The binder covers a patch of the tRNA threonylcarbamoyladenosine biosynthesis protein TsaE from Actinomycetota, where a strand with exposed backbone lies beside loops and helices bearing hydrophobic and charged side chains. All structures and binding outcomes described here are computed, and none is measured.

Target sequence: MKTSVTSVEQMQQLGEKIGKILKPGDVVVLTGELAAGKTVLTQGIASAFGIENVTSPTFVISRIHKGVPNFIHIDAYRLLDSGVNSFTDLDFESYLPNSIFVIEWGADFVSTLTDQYLDIKISQGDNENSRNIEINGVGQRWADFKL

Starting design, a 74-residue minibinder: SREERREERLEQLEGFAESLEEQLEDIEEELREVLENEGGEGYEERVNYFEDMVATFELNIKIYKKLIKFLLNQ

Here is the predicted structure of the unmutated complex.
């Protein structure tokens, strides 16, 4: 699926639509350059769960918003510098059945957590405020998804 | 050198973990104070906020300690 947005508000609205179809155990991976809007999209997704603030304190790699389901936001960029390329030893698997995961920069890591995820790529559009969004379902969970 | 870069990363990761542990102590104190003042407007929101922060910092301290252990075993 391909679409575009022309404002922060449209990006947040797209995020909310995505959040409304997420279920416990679902994983979303966000890829894009710095300032591409990954965090804005994450804020939109989180808003579907009543979460208003997804920013993280200094040195925090992952933030948990406890709930039913939990909402777990991971910024894996710092992990890229560590030389670790696997989530296996970080115990995220234990959270998976009861949680929604949104993983910024997660493409290199996600296969160690799940083989079913929503893969979202954000690129610069034609204008300063426009973004091109490519959304691909990976695995059977996402084979027939609709927004 | 490779060994110097490894030592610098270990020191950095240890510093991050230590900083998070110090912040966690402050956050736990704030949660304790909120719980002692039950009631009032926004009580449940304040409890949820600090409980989320405790869980987040505990997770990240665990993450950094595992990264340190991983690097030490290389």
């Amino acid at each position: 699926m391909k679409t575009s947005v022309t404002s922060v508000e449209q990006m947040q609205q797209l995020g909310e639509k995505i959040g409304k179809i997420l279920k416990p155990g679902d994983v979303v991976v966000l890829t894009g350059e710095l300032a591409a809007g990954k965090t804005v999209l994450t804020q939109g997704i989180a808003s579907a769960f009543g979460i208003e603030n997804v920013t993280s304190p200094t040195f925090v790699i992952s933030r948990i918003h406890k709930g039913v389901p939990n909402f777990i936001h991971i910024d894996a960029y710092r992990l890229l510098d560590s030389g670790v390329n696997s989530f296996t030893d970080l115990d995220f698997e234990s959270y998976l059945p009861n949680s929604i995961f949104v993983i910024e920069w997660g493409a290199d890591f996600v296969s160690t957590l799940t083989d079913q995820y929503l893969d979202i790529k954000i690129s610069q559009g034609d204008n300063e405020n426009s973004r091109n969004i490519e959304i691909n379902g990976v695995g059977q969970r996402w084979a027939d998804f609709k927004l | 050198s490779r060994e110097e870069r490894r030592e610098e990363r270990l020191e950095q990761l240890e510093g991050f973990a230590e900083s998070l542990e110090e912040q966690l102590e402050d956050i736990e104190e704030e949660l304790r104070e909120v719980l002692e003042n039950e009631g009032g407007e926004g009580y449940e929101e304040r409890v949820n906020y600090f409980e989320d922060m405790v869980a987040t910092f505990e997770l990240n301290i665990k993450i950094y300690k595992k990264l340190i252990k991983f690097l030490l075993n290389q």

The binder's second helix supplies most of the starting interface. Its D52, T56, N60 and Y64 hydrogen-bond to the target backbone, while its L59, I63, L67 and F70 meet hydrophobic side chains. The first helix reaches target F59 and D81. Each step modifies the best design so far, and only improvements are carried forward.

The R9E+T56I+I63V form of the binder is predicted to grip the target less tightly than the starting design. It has no reliable pose, so only the old contacts offer clues. Binder R9 bonds to the backbone of target D81, binder T56 bonds to that of target I64, and binder I63 rests on target L90. Losing the threonine hydroxyl is one plausible cause.

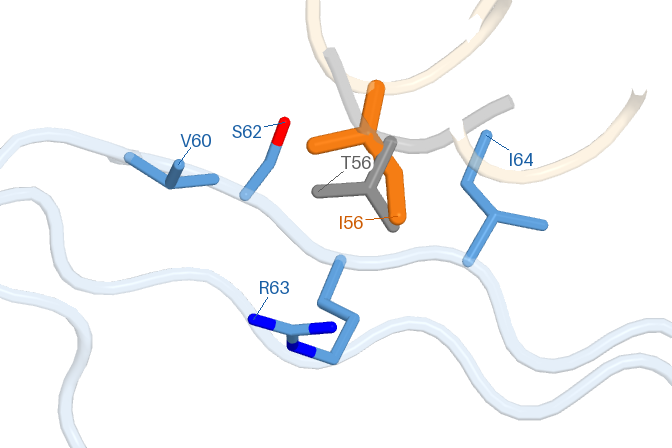
T56I near target V60, S62, R63 and I64, with the old side chain gray, the new one orange and target residues blue. Only one of the repeated predictions is pictured each time, with dashes for its possible hydrogen bonds; a bond that most other predictions lack is treated as absent in the text.

Compared with the starting design, the N60S+I63H variant ranks lower for predicted binding. Its placement is also uncertain. Serine may be too short to reproduce the asparagine's bonds to the backbone of target I61 and S62, and histidine brings a polar ring to a position facing target L90.

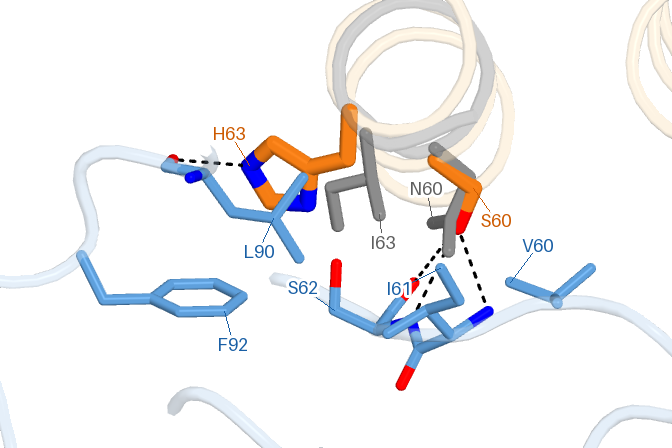
N60S+I63H near target V60, I61, S62, L90 and F92.

The F16Y change is roughly neutral for predicted affinity and is not kept. Either ring lies against target F59, suggesting that the added hydroxyl contributes little. Elsewhere, binder Y64 loses contact with target R78.

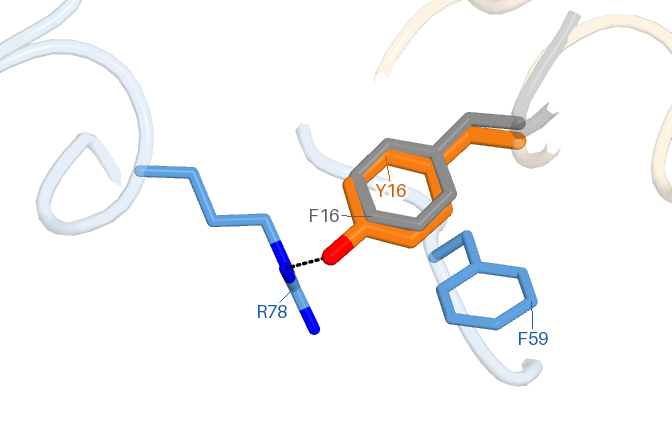
F16Y beside target F59 and R78.

In the D52S variant, the binder's modelled hold on the target is much stronger. Serine gives up the aspartate's contact with target H65 but keeps the hydrogen bond to the backbone of target K66, which binder N48 now also engages. A small, neutral hydroxyl probably sits against this backbone more easily than a carboxylate, which is costly to strip of water. This becomes the best design so far.

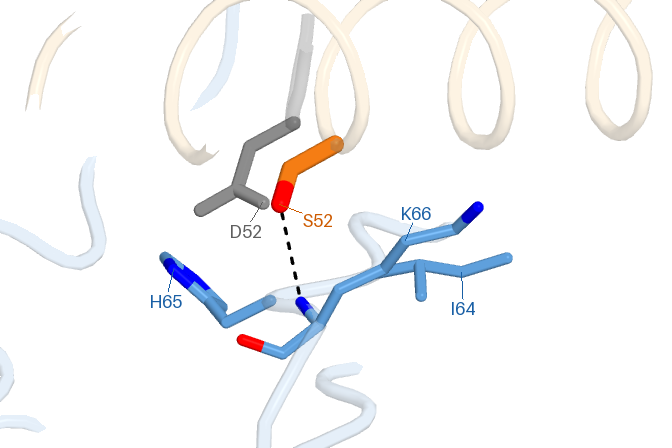
D52S beside target I64, H65 and K66.

The next step is L59M+L67M, and the predicted hold is tighter. Binder M59 keeps the leucine's contacts with target I64 and F92 and adds D91 and Y95. Binder L67 lay against target L79 and V84, whereas M67 only grazes L79 and its surroundings, and binder F70 parts from target V84. The longer, flexible side chain at 59 may explain the gain, although neither change is tested alone. Both are kept.

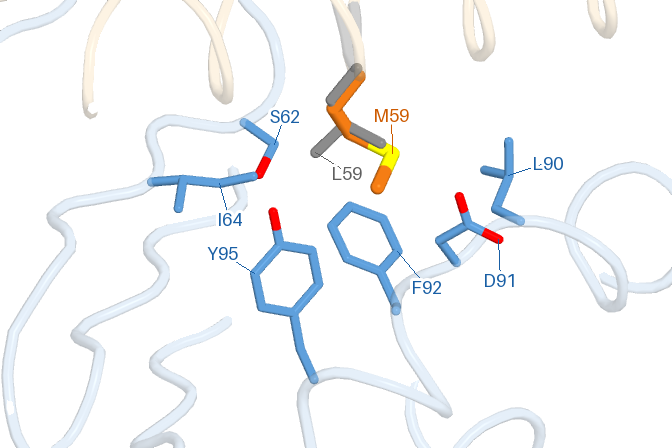
L59M among target I64, L90, D91, F92 and Y95.

The Y49L+S52A+I63L form is expected to grip the target far less tightly than the best design so far. No dependable pose emerges. Alanine lacks the hydroxyl available to bond with target K66, and leucine branches differently from the isoleucine fitted against target I61, L90 and F92. Binder Y49 only brushes target R63, making its replacement a less obvious cause.

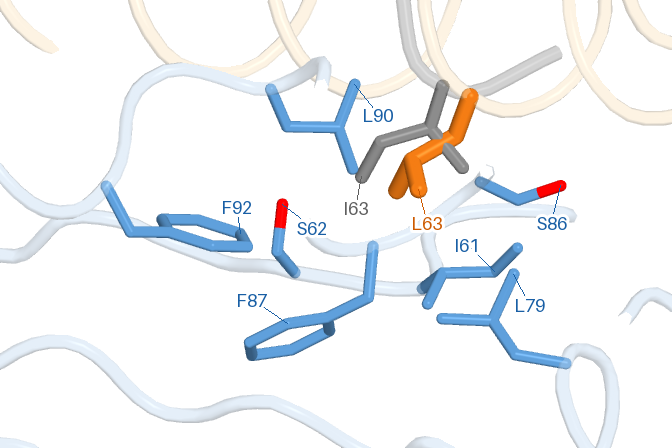
I63L among target I61, L79, L90 and F92.

Against the best design so far, F16Y+I63M+F70V ranks far lower for computed binding. Binder Y16 still meets target F59, but M63 retains only target I61, losing L90 and F92, and V70 loses the phenylalanine's contact with target S82. Binder K62 also loses its salt bridge to target D91, and binder K66 leaves target L90. Since F16Y alone was neutral earlier, poorer packing at 63 and 70 is the likelier explanation.

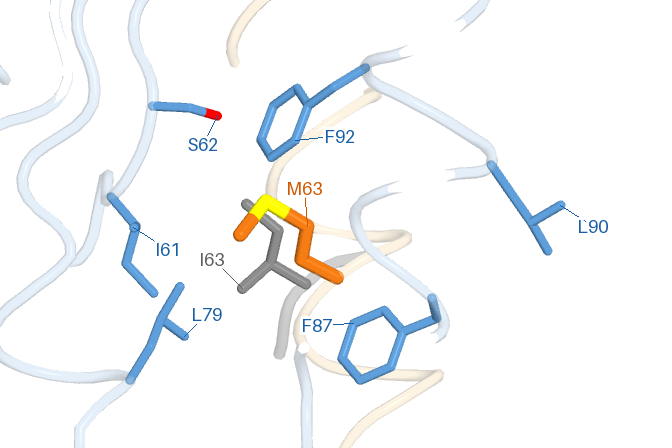
I63M with target I61, L79, L90 and F92.

The T56R+M67I changes sharply reduce predicted affinity and leave the binding mode unresolved. Binder T56 sits against target R63 while bonding to the backbone of target I64, so a long, positive arginine could bring both crowding and repulsion. Binder M67 makes only light contacts, but its replacement may also contribute.

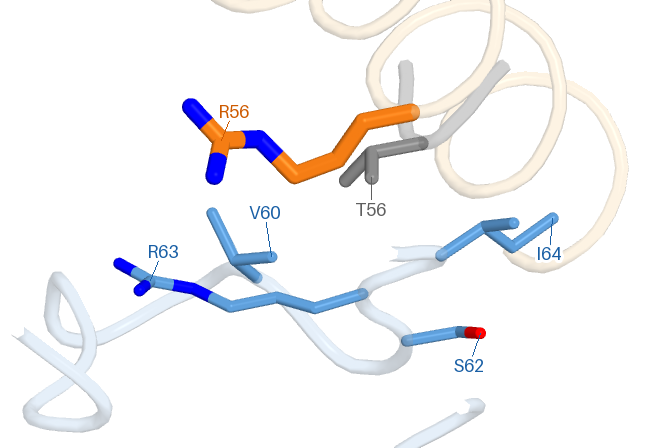
T56R beside target V60, S62, R63 and I64.

In the R9K+Q23M+K66L variant, the predicted hold is stronger. Binder R9 had only skimmed target R78, whereas K9 forms a salt bridge and a backbone hydrogen bond with target D81. Binder M23 reaches target F59, where glutamine had no steady contact. Binder L66 trades the lysine's salt bridge to target D89 for contact with target V84, while retaining L90. Nearby, binder I63 gains target L79 and binder M67 settles against target I61 and S82, although binder F70 leaves S82. Broader hydrophobic coverage plausibly helps, and all three changes are carried forward.

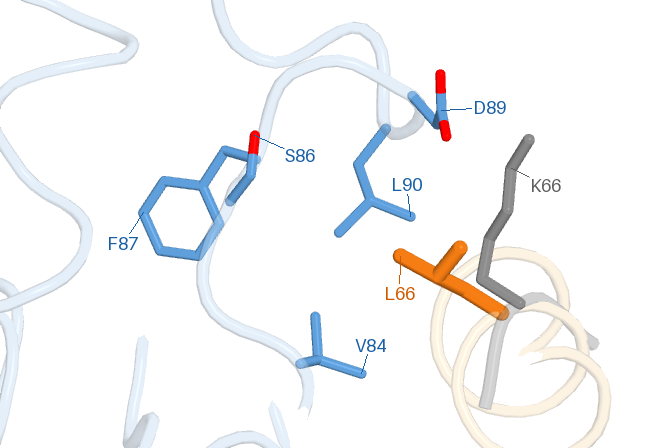
K66L near target V84, D89 and L90.

With I63V+Y64D+F70W, the computed hold becomes much looser. Binder V63 loses target L79, and binder W70 keeps target V84 but not G83. Binder D64 loses the tyrosine's packing against target F59 and I61 and its bond to the F59 backbone. The first helix also sheds contacts with target D81 and F59. Replacing a large ring with a short acid is probably the main cost, though this step does not isolate it.

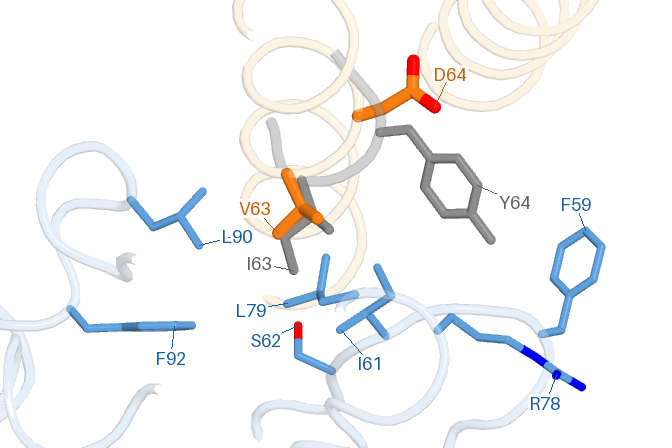
I63V+Y64D near target F59, I61, L79 and L90.

The F70W+L71E form is predicted to grip about as tightly as the best design so far and is set aside. Tryptophan covers target G83 and V84 as phenylalanine does, and neither residue at binder position 71 steadily touches the target. Some contacts lapse elsewhere, including the salt bridge to target D81. The result suggests that F70W did not drive the preceding loss.

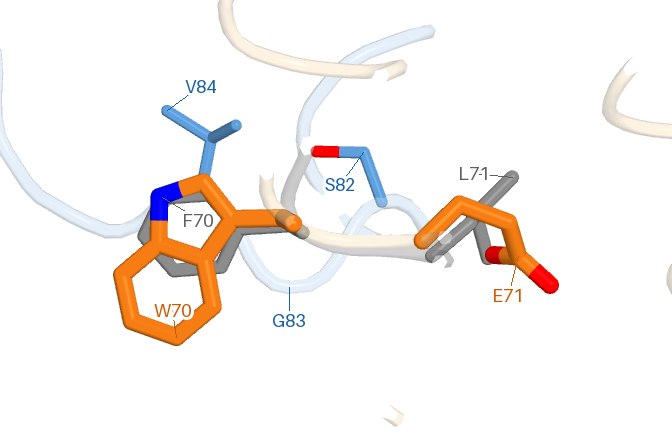
F70W+L71E near target S82, G83 and V84.

Set against the best design so far, K9E+M59F+L71Q ranks far lower for predicted binding. Binder E9 loses the lysine's bonds to target D81, whose charge it now shares. Binder F59 keeps target I64 and F92 but exchanges L90 for Y95, while binder position 71 stays out of contact. Binder I63 and M67 lose target L79 and I61, respectively. Charge reversal, a rigid ring disturbing nearby packing, or both could be responsible.

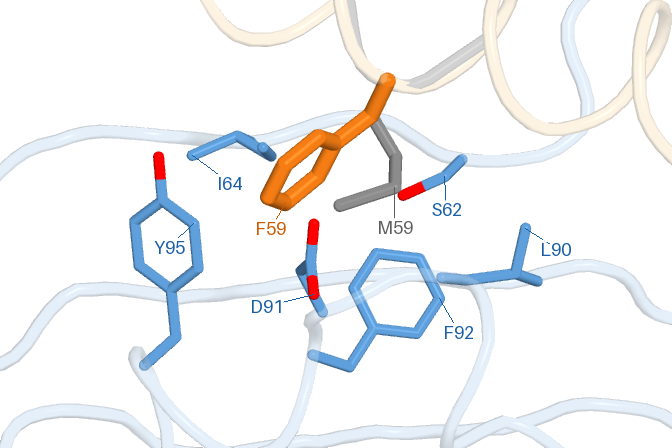
M59F among target I64, L90, F92 and Y95.

The N60Y change greatly reduces modelled affinity, and the variant cannot be placed reliably. Asparagine rests on target V60 and bonds to the backbone of target I61 and S62. Its compact amide can both donate and accept hydrogen bonds, an arrangement that a bulky tyrosine is unlikely to reproduce in the same space.

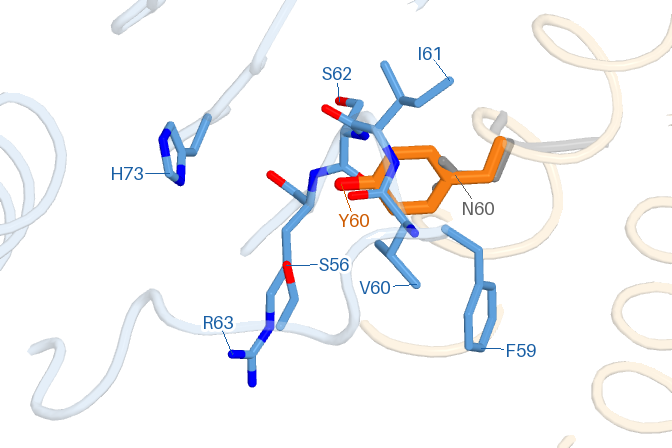
N60Y laid onto the earlier design's pose, near target V60, I61 and S62.

In the A55R variant, the binder's predicted hold is weaker. Arginine touches target I64, as alanine does, but brings a positive charge close to target K66. That repulsion appears to outweigh a new salt bridge between binder E51 and the same lysine.

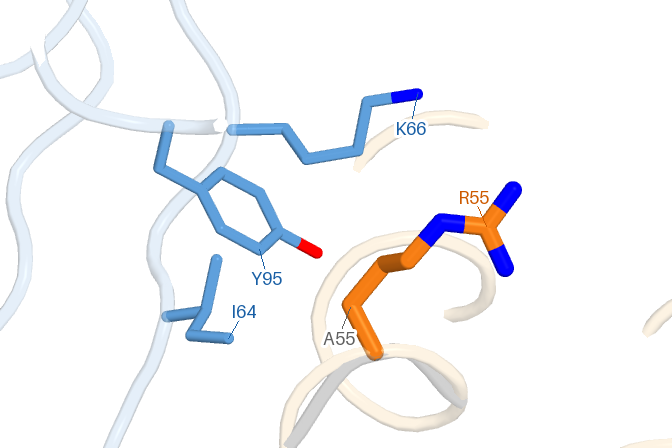
A55R near target I64, K66 and Y95.

The next step, N48Q+L71H, leaves the expected hold about the same and is not kept. Glutamine preserves the asparagine's bond to the backbone of target K66 and adds packing there, while binder position 71 still has no steady partner. Binder K9 loses its bonds to target D81, which suggests that they are dispensable.

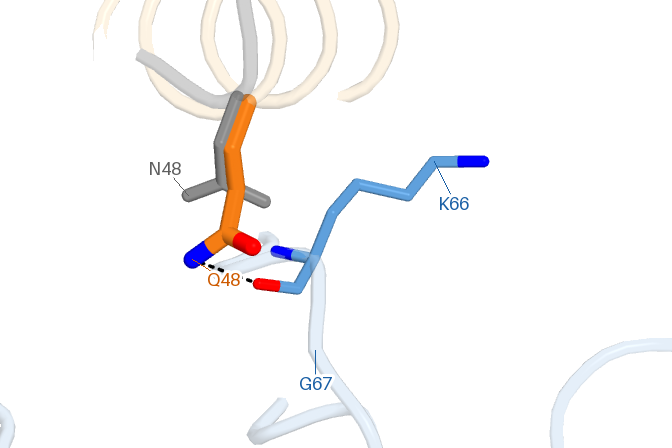
N48Q beside target K66 and G67.

The Y64R+L66D form is predicted to grip far less tightly, with no trustworthy pose. Binder Y64 covers target F59 and I61, and binder L66 covers target V84 and L90. Charged replacements probably suit these nonpolar surfaces poorly, although their separate effects are unknown.

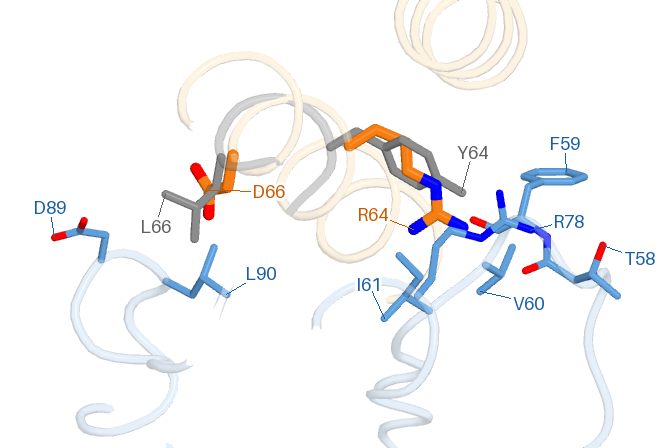
Y64R+L66D laid onto the earlier design's pose, near target F59, I61, R78, D89 and L90.

Compared with the best design so far, F16L+M59I+K62R ranks about equally for predicted binding and is not adopted. Binder L16 only grazes target F59, against which phenylalanine lay firmly. Binder I59 preserves the methionine's contacts with target I64, L90 and F92, and binder R62 turns a glancing contact with target D91 into a salt bridge. Binder Y64 also gains a hydrogen bond to target R78. Gains and losses may cancel.

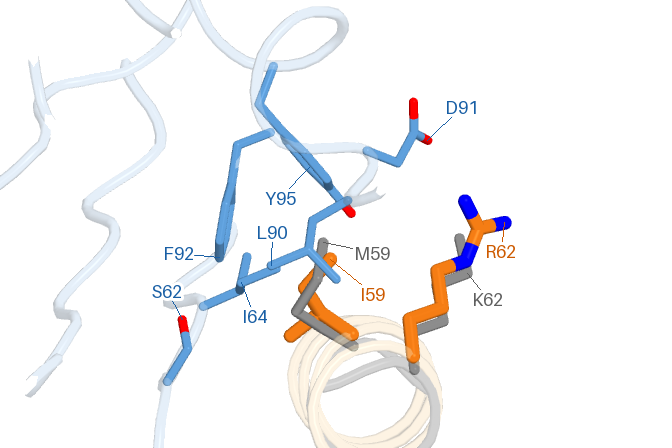
M59I+K62R near target I64, L90, D91 and F92.

The best design overall carries R9K+Q23M+D52S+L59M+K66L+L67M. It is predicted to bind far better than the starting design, and its interface is modelled with confidence.

Final sequence: SREERREEKLEQLEGFAESLEEMLEDIEEELREVLENEGGEGYEERVNYFESMVATFEMNIKIYKLMIKFLLNQ

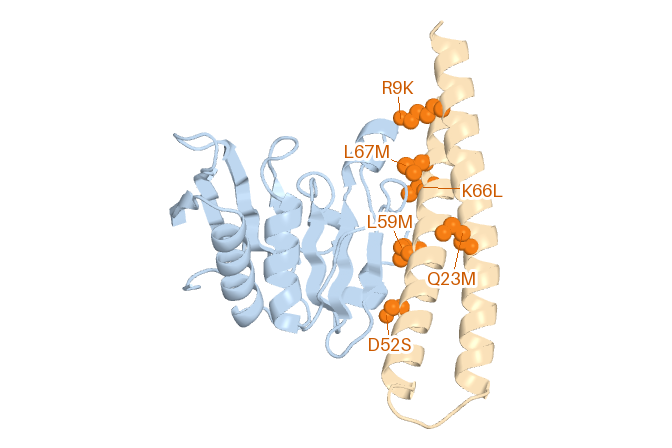
The final complex, with the target pale blue, the binder pale orange and side chains that differ from the start as orange spheres.

The predictions favor a helix that presents compact polar side chains to the target backbone from I61 to K66, here binder S52, T56 and N60, supported by an amide at 48. Single changes give the clearest evidence, favoring serine over aspartate at 52 and asparagine over tyrosine at 60. Beside this row, they favor hydrophobic coverage, though that evidence comes mostly from combined changes. Binder M59, I63, L66 and M67 cover the surface formed by target I61, I64, L79, V84, L90 and F92. Binder F16, L20, M23 and Y64 surround target F59, and an aromatic ring at binder position 70 covers target G83 and V84.

The predictions tolerate variation at binder positions 16, 48 and 71. They disfavor bulk at 60 and a positive charge at 55, near target K66. With less certainty, they also argue against glutamate at binder position 9, phenylalanine at 59, charged residues at 64, aspartate at 66, and replacing binder T56 or I63.